The starting design is a 124-residue nanobody that sits against a strand and the neighbouring helices of its target, the addiction module toxin RelE from Bacteria candidate phyla.

Target sequence: MPLDSSYSIVVDKKFHKYIEKNLPQQLKKVFDRKLGYLSENPSHPSLNTNPYNVSNKTLKYLGVDAVYEFYINRGFRCIFYVIRAKKQIILAFVGNHEDVKRRFG

Starting nanobody: EVQLVESGGGLVRAGGSLRLSCAASLRTSSDDFYYIGWFRQDPGKEREFVAAIWWNVGGTSYPDSVKGRFTISKDNARNAVYLQMNNLKPEDTAVYYCAVSRIGTRRAELYDYWGQGTQVTVSS

This is the structural model for those sequences.
Amino acid sequence: MPLDSSYSIVVDKKFHKYIEKNLPQQLKKVFDRKLGYLSENPSHPSLNTNPYNVSNKTLKYLGVDAVYEFYINRGFRCIFYVIRAKKQIILAFVGNHEDVKRRFG
Amino acid sequence: EVQLVESGGGLVRAGGSLRLSCAASLRTSSDDFYYIGWFRQDPGKEREFVAAIWWNVGGTSYPDSVKGRFTISKDNARNAVYLQMNNLKPEDTAVYYCAVSRIGTRRAELYDYWGQGTQVTVSS
């Protein structure tokens, strides 16, 4: 059940747009470092990766097994999806608490 | 199509430094994201992951064997990726390859495009 280093990272087509729109310039180096940790081990302790609760209906709609988040800092987080059969992480969204709540409820 | 050309290899004594370059012709008009990695290989062995960087979004990854000694960087304007190798050791001797994947991965078999390689030799 824990994510491990066998997972590969796919970037959703719109992810760059969310970085540009929602992530302050001052946090880009922090995000880069956190993405590095994710790329080494999705369960890296410095990420504080946590499940993000969504309904089974939402999981089926997205075609994924689970939704996770990690914090870029106290105010900003990255959302990613997991497809376990493919050992795949999909980087999906970046934003503050309000942005994430608006997008995912 | 992606084309990759490595340069900067050579002979150096242990403790020395080398900087490798990878000239990459990436498609700029596509939604594709690129993960650019360096691998190294001894004859008869599998390619070993050395470093990688996300071309589009940033972020770097290193195995423990080179962490703190090697630094990968990029210059998007010049379509180039660099590997700064410091405090080189004889066990770093290998052919170094630049490679590209659309997936963030350390597994060589998941990289789609490869350069021809550049020899790094570290003498004691």

Numbering is sequential along each chain, not by an antibody scheme, and residues belong to the nanobody unless assigned to the target. Every structure and effect described here comes from computation, not measurement.

In CDR3, G104 makes a backbone-to-backbone hydrogen bond with target strand residue I9, while I103 rests against target S8 and R106 against target E40. In CDR2, W54 lies across target I9, V11 and L35 and hydrogen-bonds to target S39. F33 in CDR1 meets target V11 and H16, and framework K67 forms a salt bridge with target E40. Each trial alters the incumbent, the best design so far, and is compared with it.

Trial 1, G104S, ranks worse. The glycine pairs its backbone with target I9, whereas the serine variant cannot be placed reliably on the target. Glycine's flexibility and lack of a side chain may suit this close approach to the strand.

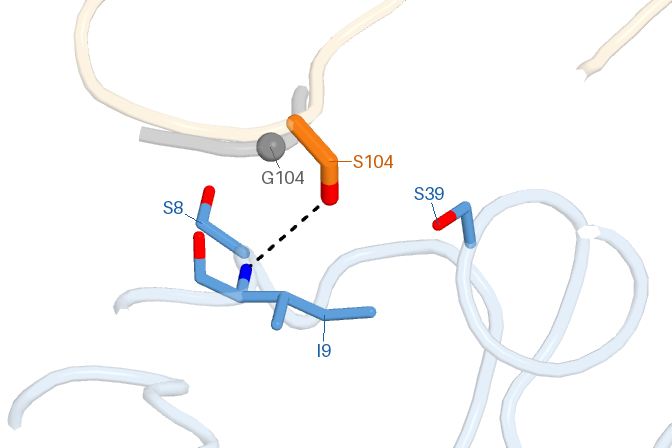
G104S near target S8, I9 and S39, with the old side chain gray, the new one orange and target residues blue. Only one of the repeated predictions is pictured each time, with dashes for its possible hydrogen bonds; the text counts only contacts that most of the models share.

Trial 2, G58R, is predicted to bind more weakly. G58 in CDR2 only grazes target helix residues D32 and L35. Arginine might seem a natural partner for the aspartate, but no dependable complex emerges, perhaps because so long a side chain is hard to accommodate.

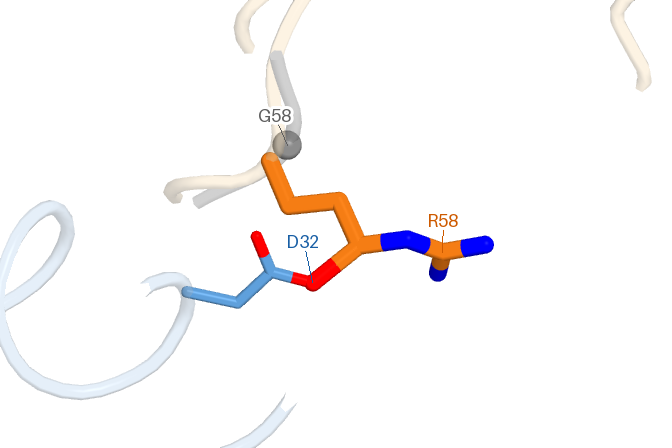
G58R beside target D32.

In trial 3, D31T+N56S+R106N ranks worse. D31 and N56 lie at the margins, brushing target K13 and H16 respectively, and R106 leans on target E40. The variant's placement is uncertain, and the loss cannot be assigned to any one replacement.

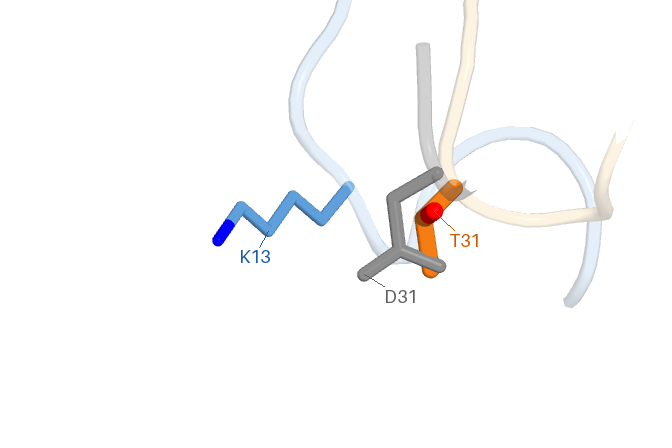
D31T near target K13, with the variant laid onto the earlier design's pose.

Trial 4, S30D+G59A+I103V, ranks better and becomes the incumbent. Where G59 only skims target D32 and G36, alanine settles against target D32 and L35, and the adjacent G58 gains a backbone hydrogen bond to that aspartate. Position 30, previously without a steady partner, now just reaches target H16, while V103 keeps the contact with target S8. A snugger CDR2 is a plausible explanation, though no replacement is isolated.

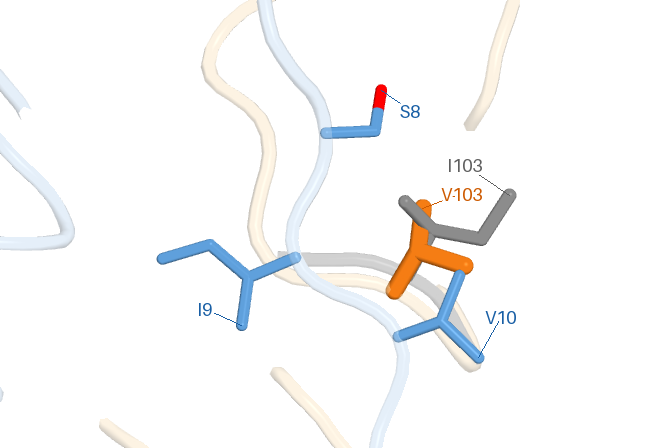
I103V alongside target S8, I9 and V10.

With F33Y+Y35F+G58L, trial 5 is predicted to bind more weakly. Y33 keeps target V11 but loses H16, and F35 gives up the tyrosine's faint touch on target S39. L58 presses against target D32 in place of the backbone hydrogen bond, and A59 loses its contact with that residue. Either the CDR1 or the CDR2 losses could be responsible.

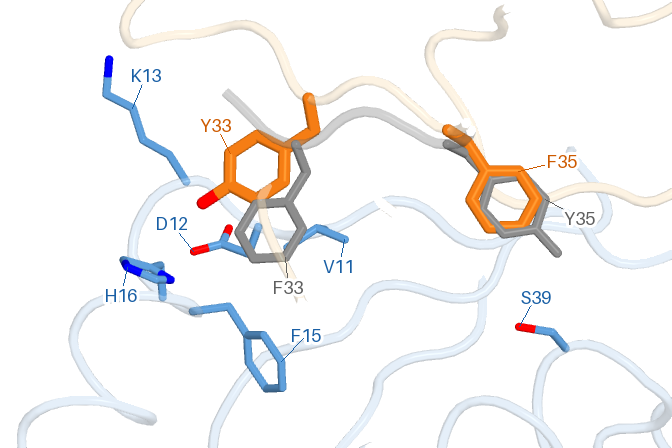
F33Y and Y35F with target V11, K13, F15, H16 and S39.

Trial 6, W54Y, ranks far worse. Tryptophan covers the hydrophobic patch of target I9, V11 and L35 while hydrogen-bonding to target S39; with tyrosine, no reliable binding arrangement is found. The smaller ring probably cannot span the patch and position its polar group in the same way.

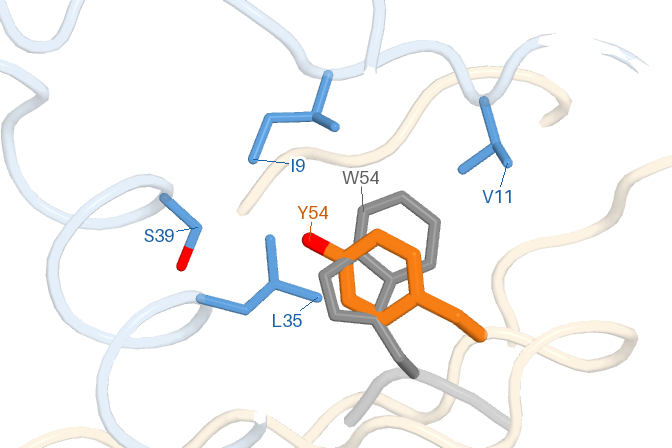
W54Y among target I9, V11, L35 and S39.

Trial 7, G58D+A59G+R106P, ranks about the same, so the incumbent stays. D58 keeps the backbone hydrogen bond and rests against target D32, at the price of bringing like charges together. G59 loses the alanine's packing, and P106 leaves target E40 and only brushes target S5 and S39. Meanwhile Y35 gains contact with target S39, V57 with target D32, and S61 hydrogen-bonds to the backbone of target G36. Gains and losses may cancel.

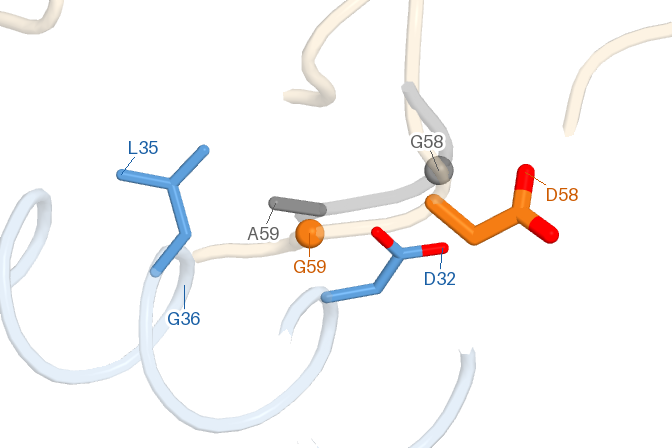
A59G and G58D beside target D32, L35 and G36.

G58Y+A59H, in trial 8, ranks far worse. The incumbent holds this part of CDR2 close to target D32 and L35 through a backbone hydrogen bond and a methyl group. With rings at both positions, the nanobody has no trustworthy placement, which suggests crowding against the helix.

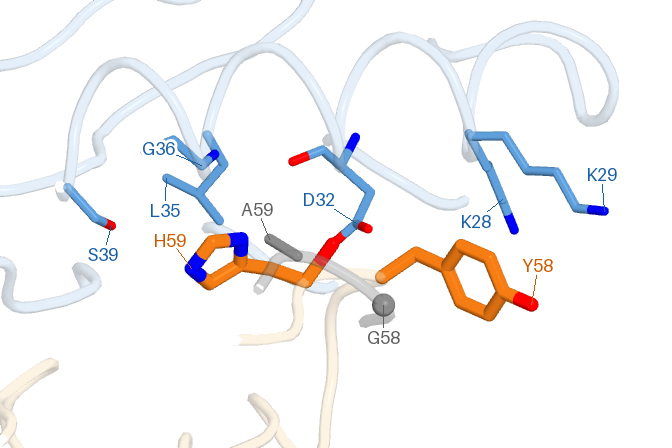
A59H and G58Y near target K28, K29, D32, L35, G36 and S39.

Trial 9, R106H+L110E, is predicted to bind far more tightly, and both replacements carry forward. H106 only grazes target S39 and E40, giving up the arginine's firmer contact with the glutamate. In CDR3, L110 hardly reaches target S8, but E110 hydrogen-bonds to it. A carboxylate suits a serine hydroxyl better than leucine does, making this an attractive explanation, although the pair is only tested together.

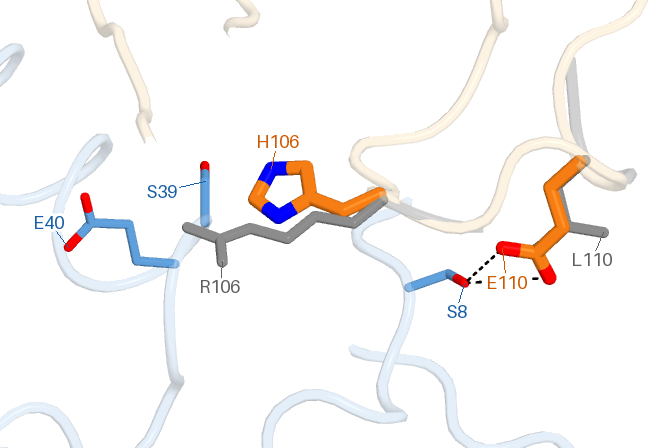
R106H and L110E with target S8, S39 and E40.

Trial 10, F33Y alone, ranks far worse. Tyrosine retains the packing on target V11 and H16 and even adds a hydrogen bond to the histidine, but G58 loses its backbone bond to target D32. Accommodating the hydroxyl may disturb the fit elsewhere. An added hydrogen bond does not guarantee a better interface.

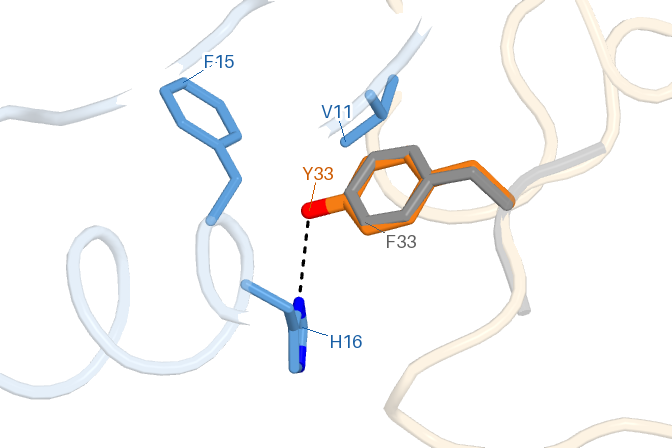
F33Y against target V11, F15 and H16.

In trial 11, G58T is predicted to bind more weakly. The backbone hydrogen bond to target D32 survives, and H106 gains contact with target E40, so the contacts do not explain the decline. Threonine's branching close to the backbone might strain the loop.

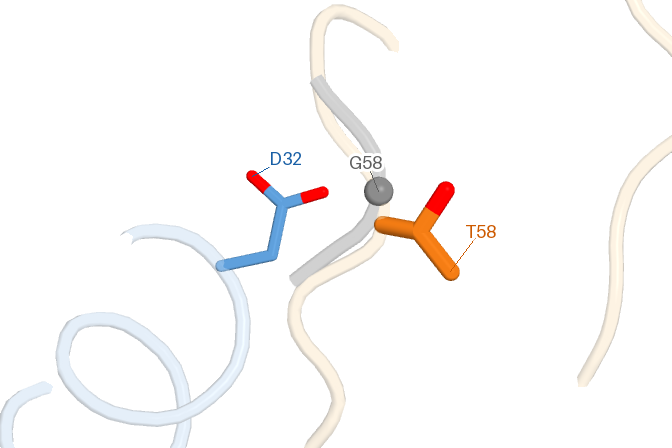
G58T next to target D32.

Trial 12, F33W, ranks better and takes over as the incumbent. Tryptophan keeps phenylalanine's contacts with target V11 and H16 and extends to F15 and I19 on the target helix. D30 also now lies against target H16 and hydrogen-bonds to it. The broader ring appears to cover this largely hydrophobic surface more completely.

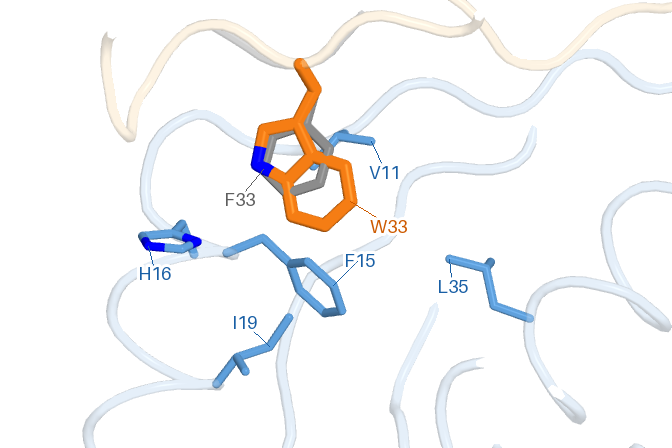
F33W among target V11, F15, H16, I19 and L35.

Trial 13, W33G+T105A, ranks far worse. Glycine removes the ring that covers target V11, F15, H16 and I19, whereas T105 has only a glancing contact with target S8 to lose. The variant cannot be positioned with confidence. Losing the tryptophan is the likelier cause, though the two effects are not separated.

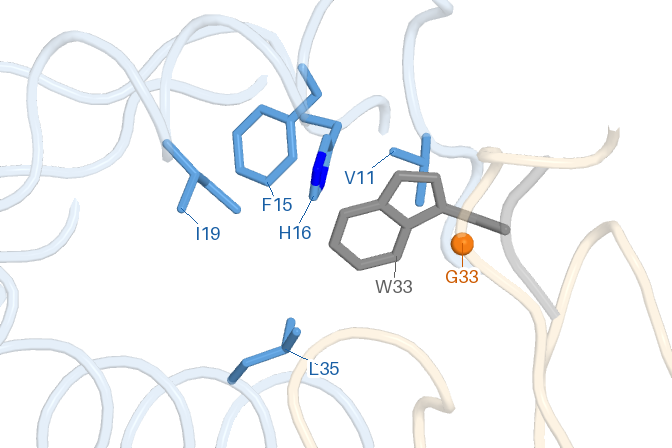
W33G near target V11, F15, H16, I19 and L35, with the variant laid onto the earlier design's pose.

D30S+W33Y, in trial 14, is predicted to bind far more weakly. The nanobody shifts on the target. S30 trades the aspartate's hold on target H16 for a backbone hydrogen bond to target K28. Y33 leaves target V11 and F15, stays with H16 and I19, and reaches K28, F31, D32 and L35, while D31 gains target H16, I19 and E20. However, W54 loses target V11 and its hydrogen bond to S39, and G58 loses its bond to target D32. The new contacts apparently do not make up for the disrupted CDR2.

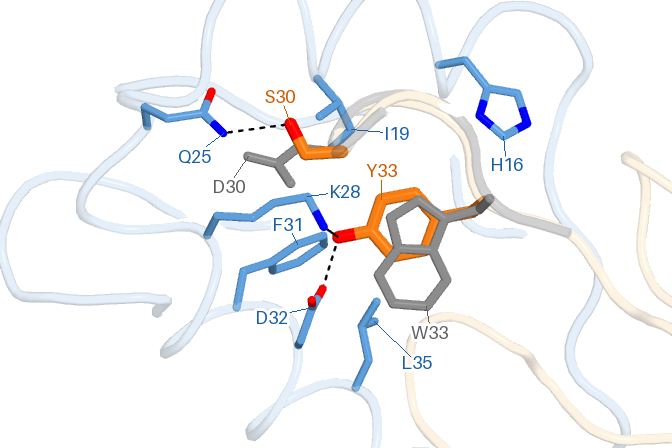
W33Y and D30S with target H16, I19, K28, F31, D32 and L35, with the old binder laid onto the new pose.

Trial 15, G104N+R107Y, ranks far worse. N104 preserves the backbone pairing with target I9, packs against target I9 and S39, and hydrogen-bonds to the latter's backbone. But where R107 hydrogen-bonds to target S8 and the backbone of S6, tyrosine finds no lasting partner. E110 also loses target S8, and S61 loses target G36 and E40. The broken polar network is a likely cause, and either replacement could contribute.

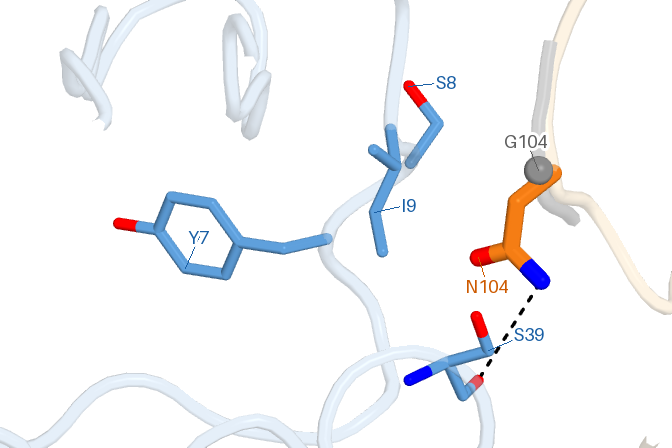
G104N beside target Y7, S8, I9 and S39.

Trial 16, G58S, leaves the ranking essentially unchanged and is not kept. The backbone hydrogen bond to target D32 persists, and R107 gains contact with target S6. Set beside threonine, this suggests that a small side chain unbranched at the beta carbon is tolerated, without offering an advantage.

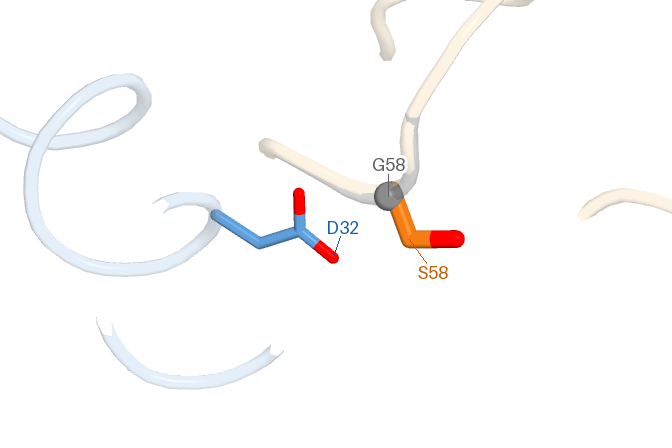
G58S next to target D32.

In trial 17, D30R is predicted to bind about as tightly as the incumbent, which stays. D30 hydrogen-bonds to target H16 but sits near the like charge of target E20. Arginine lies against both and forms a salt bridge with the glutamate, while giving up the hydrogen bond to the histidine. The exchange seems roughly even.

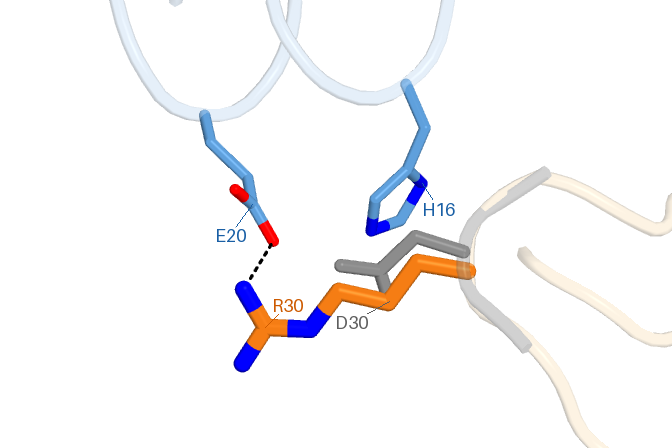
D30R with target H16 and E20.

Trial 18, Y35K+V57N, ranks far worse. Y35 only lightly touches target S39, and V57 skirts target F31, D32 and L35, yet the variant yields no dependable complex. Such faint contacts do not explain the size of the loss; one or both residues may help support the nanobody's loops.

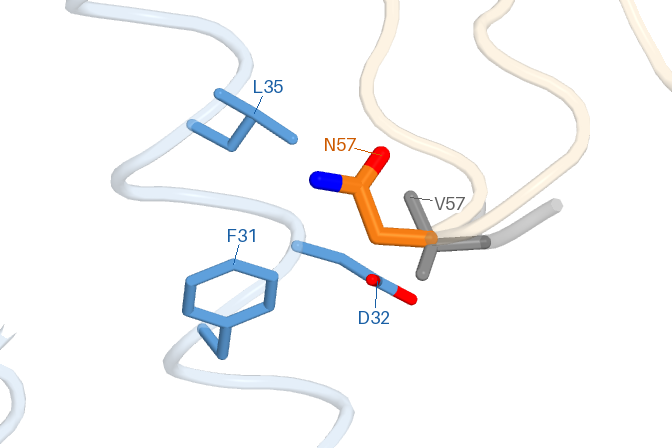
V57N near target F31, D32 and L35, with the variant laid onto the earlier design's pose.

The best design overall is the one from trial 12, carrying S30D+F33W+G59A+I103V+R106H+L110E. It ranks far better than the start, and its interface is predicted with confidence.

Final nanobody: EVQLVESGGGLVRAGGSLRLSCAASLRTSDDDWYYIGWFRQDPGKEREFVAAIWWNVGATSYPDSVKGRFTISKDNARNAVYLQMNNLKPEDTAVYYCAVSRVGTHRAEEYDYWGQGTQVTVSS

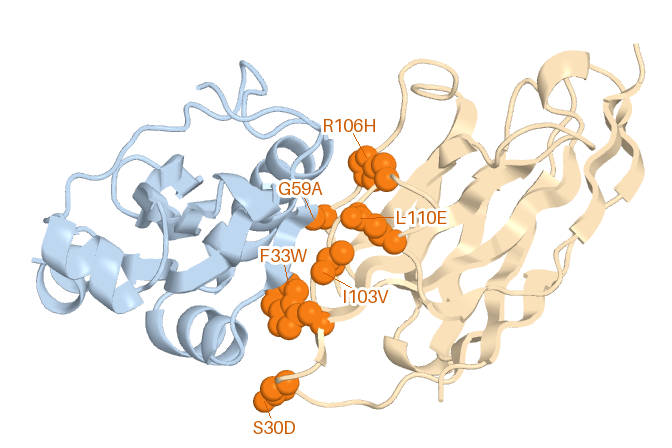
The whole final complex, with the target pale blue, the binder pale orange and side chains that differ from the start as orange spheres.

For this target, the predictions favor broad aromatic cover of the hydrophobic surface between strand and helices: W54 over target I9, V11 and L35, with a hydrogen bond to S39, and W33 over target V11, F15, H16 and I19. Tyrosine is a poor substitute at either position.

Near target D32 and L35, they favor small residues: glycine or serine at 58, bonding through its backbone, and alanine at 59, although glycine there is tolerated in one combination. Threonine at 58 ranks worse, as do the variants with arginine, leucine or tyrosine there.

Along the target strand, the favored arrangement keeps G104 paired with target I9, V103 against target S8, and the polar side chains of R107 and E110 hydrogen-bonded to that serine. S61 and K67 hold the target's G36 and E40 region, while position 30 accepts aspartate or arginine. The predictions argue against replacing Y35 and V57 together with lysine and asparagine, and against gaining new contacts at the expense of the tryptophan packing or the backbone hydrogen bonds.